# Fitting a minibinder to an acidic face of HtpG

A protein surface made of β-strands and acidic loops poses a mixed chemical problem. Its carboxylates are comfortable in water and costly to bury without a partner, yet they lie right beside aromatic and aliphatic side chains. The site described here is such a surface, on the molecular chaperone HtpG from Arcobacteraceae.

The target sequence, which may be one domain of the protein: MSNNHKFTNELKQLVTNLKNKAYSNSEVFLKELLQNANEAVMKLKKLKQEDKYKQELKDWEGMLEVYFDKADGSITIVDNGIGMNKEELFELTHTLATQKAKDFLSSNSNKASKLGLYSLFLVGVKANIISKKLAEDTAYKWTSDEDGFTLAPCINDEGSGTVIYIKLKDEFAKDFTNKEKLKEYILPFKDSLSTNLYISYHEGLDEKIEKIN

The starting design, a helical minibinder of 65 residues: MSERQRRVLSRFSYRRASRSRRALLAMFREELGVEPGSEEEGLALYRAAERYYRDGDAEELAAFL

Predicted complex (target, then binder):
């Protein structure tokens, strides 16, 4: 039972192409990731209406957050939605992702579309995903590496949700660790997000948070 | 790292650690007896802890302990 998985041939080719080709719309990764995060929040919001979960979720409010760290050169997408268990995270990062890779590669396009999670490689060199599904005890961590990924249990002492950490390519770090640029990139689809959205960062030891919708 | 240190560190997740730098540093001071002498040193301790929680790399953190 290995936590290590190799990319399929299609995924490896996709990641290589995304890392090496210039795309005119690399910022689209924000739309793809935030819309998926919003869907995860909406799923949990619907479950909150059911008697089984009403008490557990009585103090829960849906949230989306874009956190950036200029010194680290990274951006992190956070939601407190329904989350994913191990099987769902594997389906997203391997099985579904391979089908999306096949479709994208067959189009031979210079414009990124319908890449889902792997759109993060338009701007990032590596990523981690931590997810915990509602009502489950175990969180899972997906970690990208050169030829594949790992998928293993990890500690999460908070509620359900998903955290996507992206280490940015040098040429994108300035744009995606800048509050005003992030607001500019999110503006075209901001109204499609039905969940409170925050941009956050640190100045030294102090947290800074701005709601942008 | 000692077994006690590992147990204390297991009370935090990367998500919680990344949300409040001051809370994480307070835990180091109160539970582990580690108090940085400056804000710069505090940020260095935070970065070492971040690598431990995010990447599983304890090398830098162990040097503080």
């Amino acid at each position: 039972m290995s936590n290590n998985h190799k990319f399929t041939n299609e995924l490896k080719q996709l990641v290589t192409n995304l890392k090496n080709k210039a795309y005119s719309n690399s910022e689209v990764f924000l739309k793809e990731l935030l819309q998926n995060a919003n869907e995860a929040v909406m799923k949990l919001k619907k479950l909150k209406q059911e008697d089984k979960y009403k008490q557990e979720l009585k103090d829960w409010e849906g949230m989306l957050e874009v956190y950036f760290d200029k010194a680290d050169g990274s951006i992190t997408i956070v939601d407190n939605g329904i989350g994913m268990n191990k099987e769902e995270l594997f389906e997203l990062t391997h099985t579904l992702a391979t089908q999306k890779a096949k479709d994208f590669l067959s189009s031979n396009s210079n414009k990124a579309s319908k890449l889902g999670l792997y759109s993060l490689f338009l701007v990032g060199v590596k990523a981690n995903i931590i997810s915990k599904k509602l009502a489950e005890d175990t969180a899972y961590k997906w970690t990208s590496d050169e030829d594949g990924f790992t998928l293993a249990p990890c500690i999460n002492d908070e509620g359900s949700g998903t955290v996507i950490y992206i280490k940015l390519k040098d040429e994108f770090a300035k744009d995606f660790t800048n509050k005003e640029k992030l607001k500019e990139y999110i503006l075209p689809f901001k109204d499609s997000l039905s969940t409170n959205l925050y941009i956050s960062y640190h100045e030294g030891l102090d947290e800074k948070i701005e709601k942008i919708n | 790292m000692s077994e006690r240190q590992r147990r204390v560190l297991s009370r935090f997740s990367y998500r919680r650690a990344s949300r409040s730098r001051r809370a994480l540093l307070a835990m180091f001071r109160e539970e582990l007896g580690v108090e940085p002498g400056s804000e710069e040193e505090g940020l260095a301790l935070y970065r070492a802890a971040e690598r431990y929680y995010r990447d599983g790399d304890a090398e830098e953190l162990a040097a503080f302990l």

All structures and binding effects below were predicted by a model, and none is an experimental finding. Each variant made one swap in the working design, meaning the best design up to that point, and was compared with it.

## 1. Gly56→Asp

Gly56→Asp, in the binder loop after helix 4, was predicted to improve binding. The glycine had made no lasting contact with the target, whereas the aspartate formed a salt bridge with target Lys141. Even on a mostly acidic site, an added negative charge can apparently help when it faces a lysine. Asp56 joined the working design.

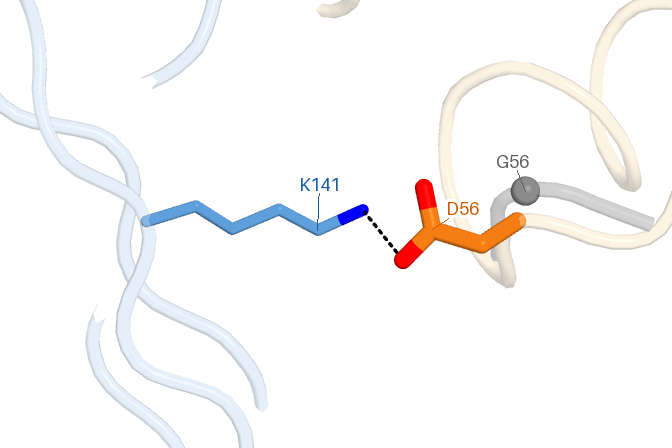
Gly56→Asp and target Lys141, with the old residue in gray, the new side chain in orange and the target residue in blue. Dashes in these pictures mark polar contacts in a single prediction; only those that persist from model to model count as bonds in the text.

## 2. Ser18→Leu

With Ser18→Leu in helix 2, the binder ranked far higher. Serine had only grazed target His202. Leucine settled against Tyr67 and Thr76 on the target's strands, and elsewhere binder Arg54 gained packing against target Asn128. The likely benefit was a larger, nonpolar side chain covering a piece of sheet that serine could not reach. Leu18 was carried forward alongside Asp56.

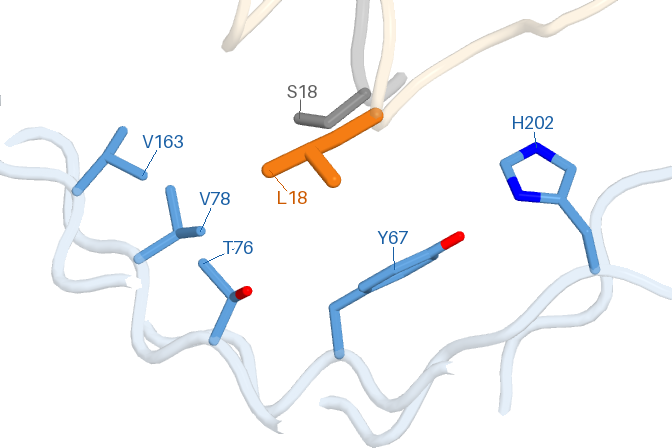
Ser18→Leu with target Tyr67, Thr76, Val78, Val163 and His202.

## 3. Tyr53→Leu

Tyr53→Leu, in helix 4, left the ranking essentially unchanged. Both residues hydrogen-bonded to target Lys141 through their backbone, which probably explains why the ring was dispensable. A new backbone hydrogen bond from binder Ser13 to target Asp157 brought no evident advantage, and the working design kept Tyr53.

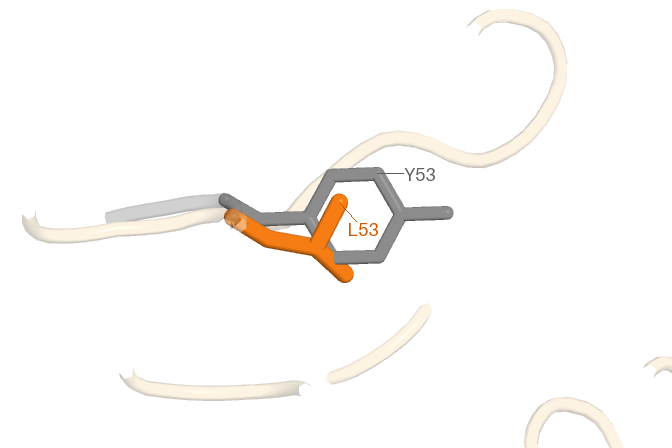
The Tyr53→Leu swap on the binder.

## 4. Tyr46→Trp

Also in helix 4, Tyr46→Trp was neither superior nor inferior by the score. Tyrosine had lacked a consistent partner, while the larger indole reached target His202, as did new hydrogen bonds from binder Arg21 and the Leu18 backbone. However, binder Glu50 came close to target Asp72, and repulsion between those acids may have offset the gains. The swap was not kept.

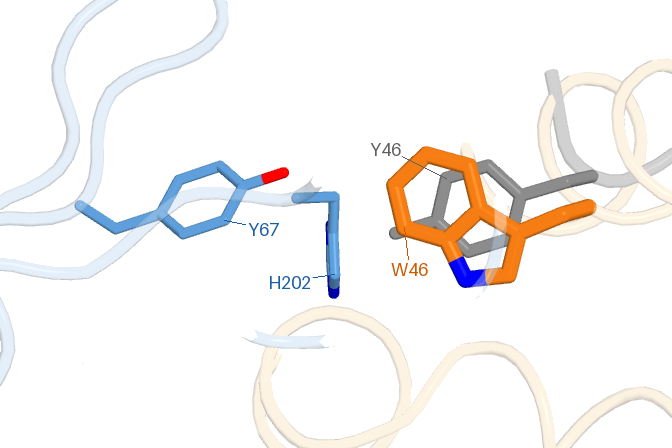
Tyr46→Trp with target Tyr67 and His202.

## 5. Arg7→Glu

Reversing a charge in helix 1 with Arg7→Glu had little effect on predicted binding. Neither side chain engaged the target in a sustained way, so the sign of the charge seemed to matter little here. Arg7 stayed.

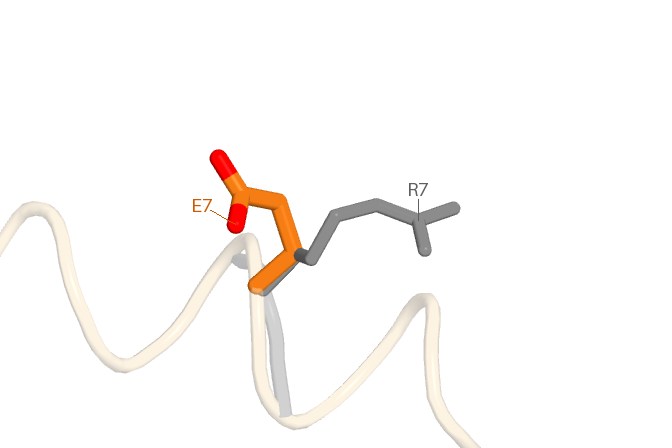
The Arg7→Glu swap on the binder.

## 6. Ala62→Glu

The helix 5 variant Ala62→Glu ranked roughly level with the working design. Alanine had no regular partner on the target and the longer glutamate found none, consistent with a position outside the interface. Ala62 was retained.

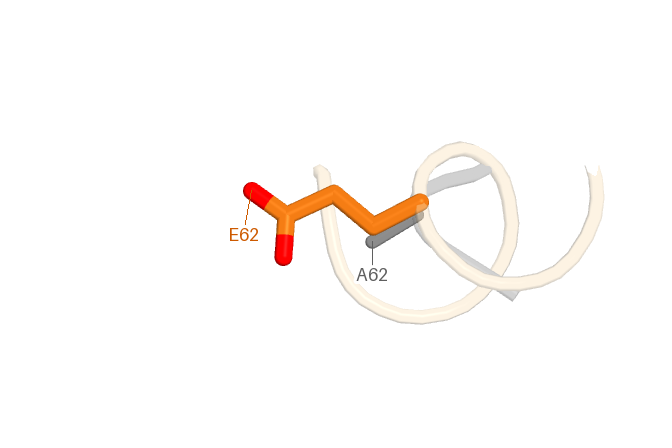
The Ala62→Glu swap on the binder.

## 7. Arg19→Asn

Arg19→Asn, in helix 2, was predicted to impair binding. In the working design, the arginine formed a salt bridge with target Glu158. Short, neutral asparagine merely brushed target Glu65, His202 and Glu207. Binder Arg16 also lost its bridge to target Asp157, and binder Arg54 its contacts with target Asn128. Weaker charge pairing with the acidic loop was a plausible cause, and the swap was dropped.

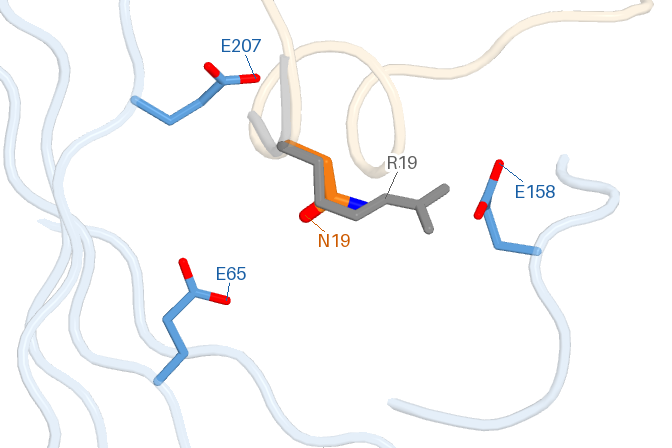
Arg19→Asn with target Glu65, Glu158 and Glu207.

## 8. Arg16→Trp

The variant carrying Arg16→Trp in helix 2 ranked lower. Arginine had formed salt bridges with target Asp157 and Glu158 while lying against the latter. Tryptophan preserved that packing but could not pair with the charges, suggesting that bulk was a poor substitute for a cation beside this loop. Binder Tyr14, Leu18 and Arg54 also lost some packing. Arg16 remained.

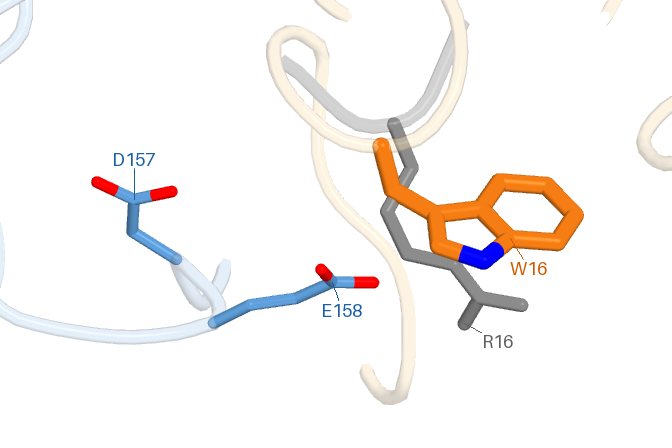
Arg16→Trp with target Asp157 and Glu158.

## 9. Leu24→Phe

Leu24→Phe, in helix 3, was far inferior by the score. Neither residue held a contact with the target, so direct interactions did not explain the result. Elsewhere, binder Tyr14, Leu18 and Arg54 lost their packing against target Tyr165, Thr76 and Asn128, respectively. The ring may have disturbed how the binder's own helices fitted together, though this is conjecture. Leu24 was kept.

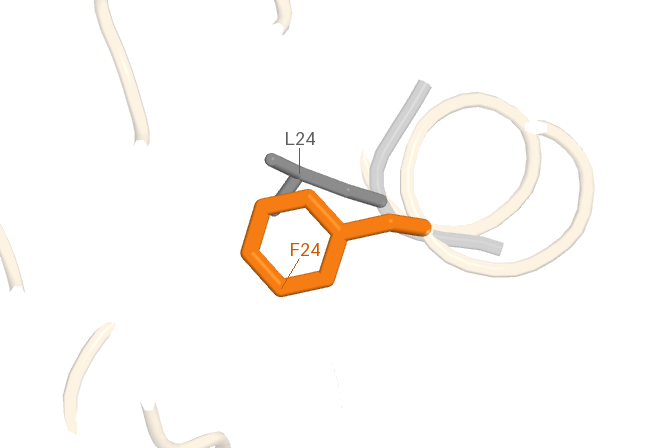
The Leu24→Phe swap on the binder.

## 10. Arg21→Phe

With Arg21→Phe in helix 3, the design was predicted to bind much worse. Arginine had bridged to target Asp69, hydrogen-bonded to the backbone of target Gly204, and rested against target His202 and Leu205. Phenylalanine kept the packing and added contacts with target Glu207, but gave up the bridge and the Gly204 bond. Those losses probably mattered, although binder Arg16 also lost its bridge to target Asp157. The swap was discarded.

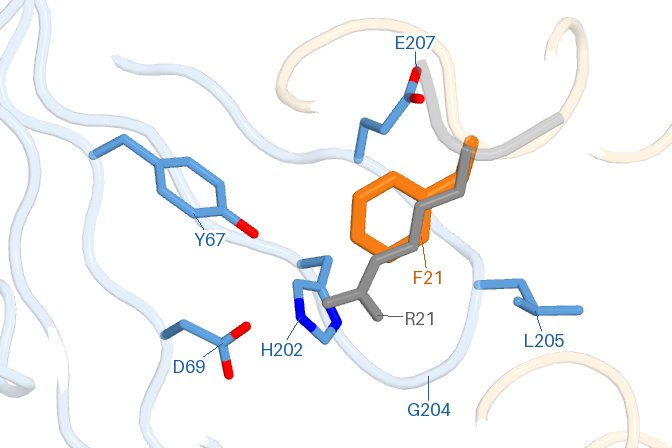
Arg21→Phe with target Asp69, His202, Gly204, Leu205 and Glu207.

## 11. Leu25→Gly

Removing a helix 3 side chain with Leu25→Gly was predicted to diminish binding sharply. Leucine had leaned on target Leu205, which glycine could not reach. Binder Arg21 and Arg22 lost their packing there too, and although binder Tyr46 gained some, it evidently did not compensate. The swap probably broke up a hydrophobic cluster, and flexible glycine may also have loosened the helix. Leu25 stayed.

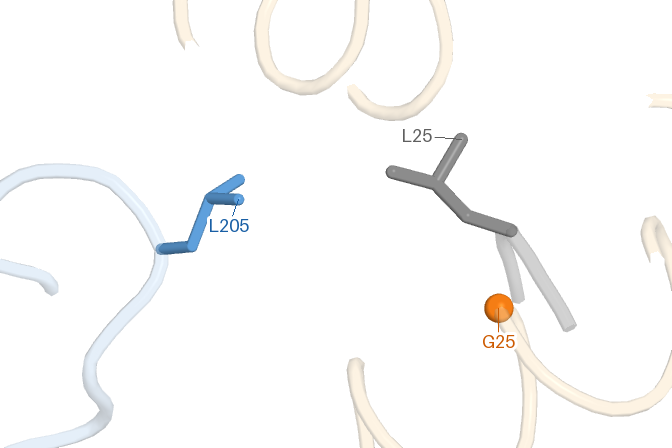
Leu25→Gly with target Leu205.

## 12. Ser20→Ile

Ser20→Ile, in the loop joining helices 2 and 3, ranked far lower. Serine had made only glancing contact with target His202 and Glu207. The variant could not be placed reliably on the target, leaving no new contacts to interpret. One possibility is that bulky, β-branched isoleucine suited this short turn poorly. The working design retained Ser20.

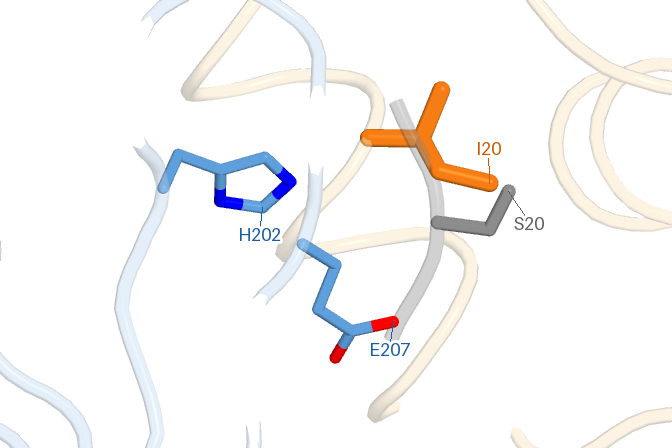
Ser20→Ile with target His202 and Glu207.

## 13. Ser13→His

In the loop before helix 2, Ser13→His was predicted to impair binding severely. Serine had skimmed target Asn156, Asp157 and Glu158, and histidine made fuller contact with Asn156 and Glu158. Meanwhile, binder Arg16 lost its salt bridge to target Asp157, and binder Leu18 and Arg54 lost some packing. The ring may have made room for itself at the expense of more useful interactions. It was not adopted.

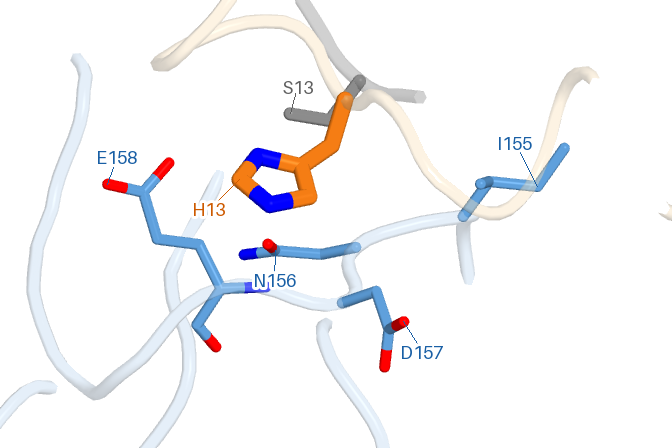
Ser13→His with target Ile155, Asn156, Asp157 and Glu158.

## 14. Leu18→Tyr

Leu18→Tyr, in helix 2, was inferior by the score. Tyrosine still met target Tyr67, but exchanged leucine's contact with target Thr76 for packing against target Val78 and Glu65, plus a hydrogen bond to the latter. Since leucine outranked both small serine and large tyrosine, this patch seemed to favor a medium-sized, nonpolar side chain. Leu18 held its place.

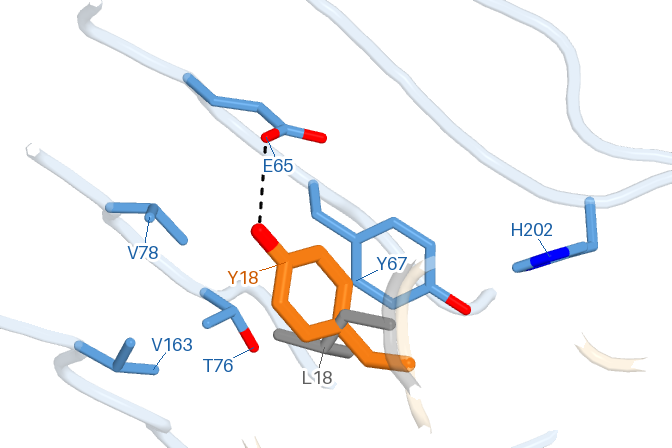
Leu18→Tyr with target Glu65, Tyr67, Thr76 and Val78.

## 15. Ala17→Tyr

One position earlier in helix 2, Ala17→Tyr gave a variant predicted to bind worse. Alanine had lightly touched target His202, while tyrosine found no stable partner. Binder Tyr14, Leu18 and Leu43 lost their packing against target Tyr165, Thr76 and Gly204, respectively, hinting that the extra bulk altered how the binder sat. Ala17 was kept.

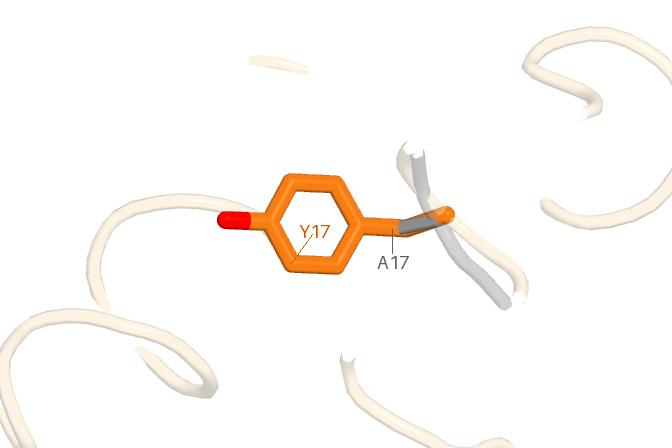
The Ala17→Tyr swap on the binder.

## 16. Phe12→Asn

Phe12→Asn, in the loop before helix 2, ranked lower. Phenylalanine had made marginal contact with target Asp157, and asparagine did likewise with target Ile155 and Asp157. Binder Arg54 lost packing against target Asn128, but binder Asp55 gained a hydrogen bond there, and binder Arg15 gained a salt bridge to target Glu158. These mixed changes offered no clear explanation. Phe12 remained.

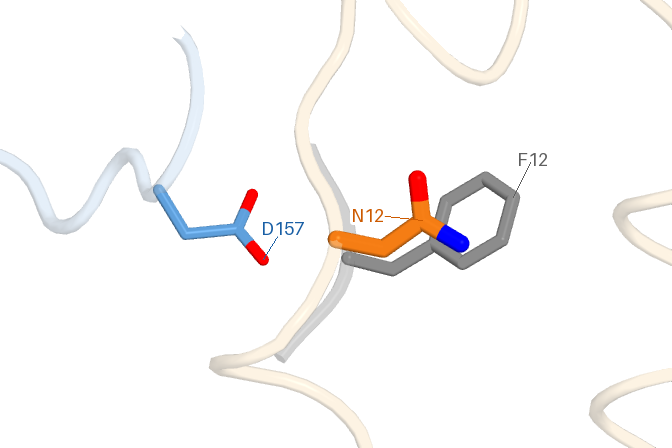
Phe12→Asn with target Asp157.

## 17. Arg21→Leu

Arg21→Leu, in helix 3, was predicted to diminish binding greatly. Like phenylalanine at this position, leucine lay against target His202, Leu205 and Glu207 and made a backbone hydrogen bond to Glu207. It likewise lacked arginine's links to target Asp69 and Gly204. Similar results from an aromatic and an aliphatic replacement pointed to the charged, hydrogen-bonding guanidinium group as the missing feature. Arg21 stayed.

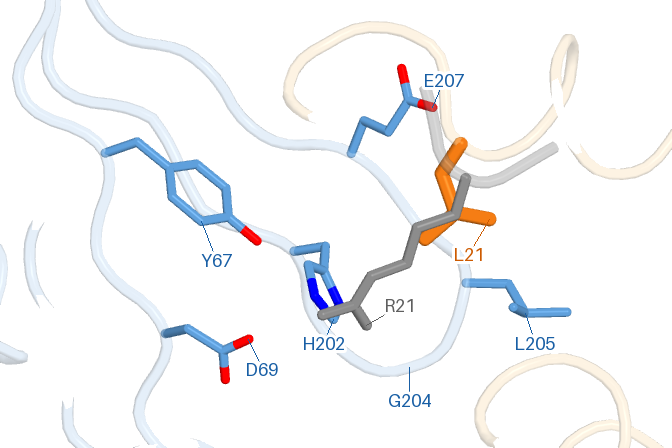
Arg21→Leu with target Asp69, His202, Gly204, Leu205 and Glu207.

## 18. Arg54→Trp

The helix 4 variant Arg54→Trp was predicted to bind worse. Tryptophan kept arginine's contacts with target Asn128 and Tyr165 and reached target Ile130, but lost the salt bridge to target Asp72 and the backbone hydrogen bond to target Lys141. Binder Tyr14 also lost its packing against target Ile130 and Tyr165, so the indole may have competed for a surface that was already covered. The swap was set aside.

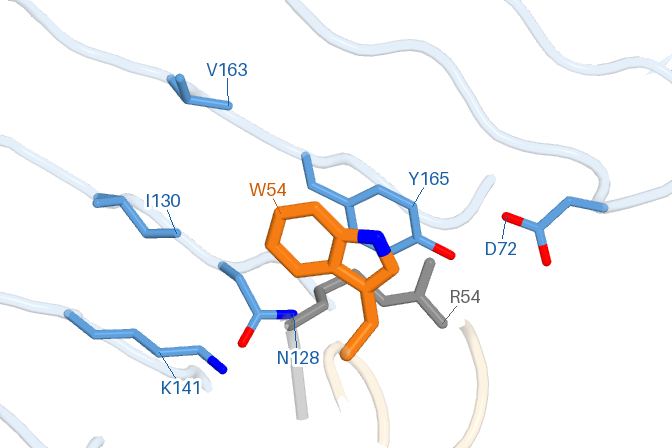
Arg54→Trp with target Asp72, Asn128, Ile130, Lys141 and Tyr165.

## What this target wants from a binder

The best design overall was variant 2, which combined Gly56→Asp/Ser18→Leu. It ranked far higher than the start, and its interface was predicted with confidence.

Its sequence: MSERQRRVLSRFSYRRALRSRRALLAMFREELGVEPGSEEEGLALYRAAERYYRDDDAEELAAFL

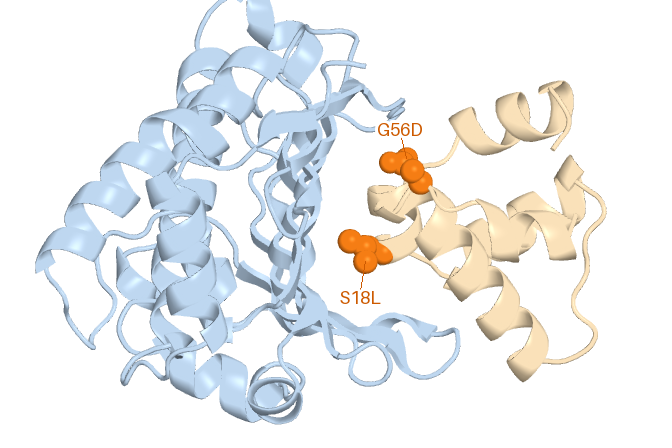
The final complex, with the target in pale blue, the binder in pale orange and the side chains changed by Gly56→Asp/Ser18→Leu as orange spheres.

The predictions favored well-fitted hydrophobic cover for the target's exposed patches. On the strands, binder Leu18 lay against target Tyr67 and Thr76, and binder Tyr14, which was never itself swapped, covered target Ile130, Val163 and Tyr165. Binder Leu25 belonged to a cluster around target Leu205.

Around those patches, the predictions favored charges matched to local partners. That meant arginines at binder positions 16 and 19 for the target's Asp157–Glu158 loop, at 21 for target Asp69 and at 54 for target Asp72, along with an aspartate at 56 for target Lys141.

They argued against trading those arginines for neutral residues, cutting back binder Leu25 or Phe12, or adding bulk at binder Ser13, Ala17, Leu18, Ser20 or Leu24. A new contact was most likely to improve predicted binding when it left the existing salt bridges and packing largely intact.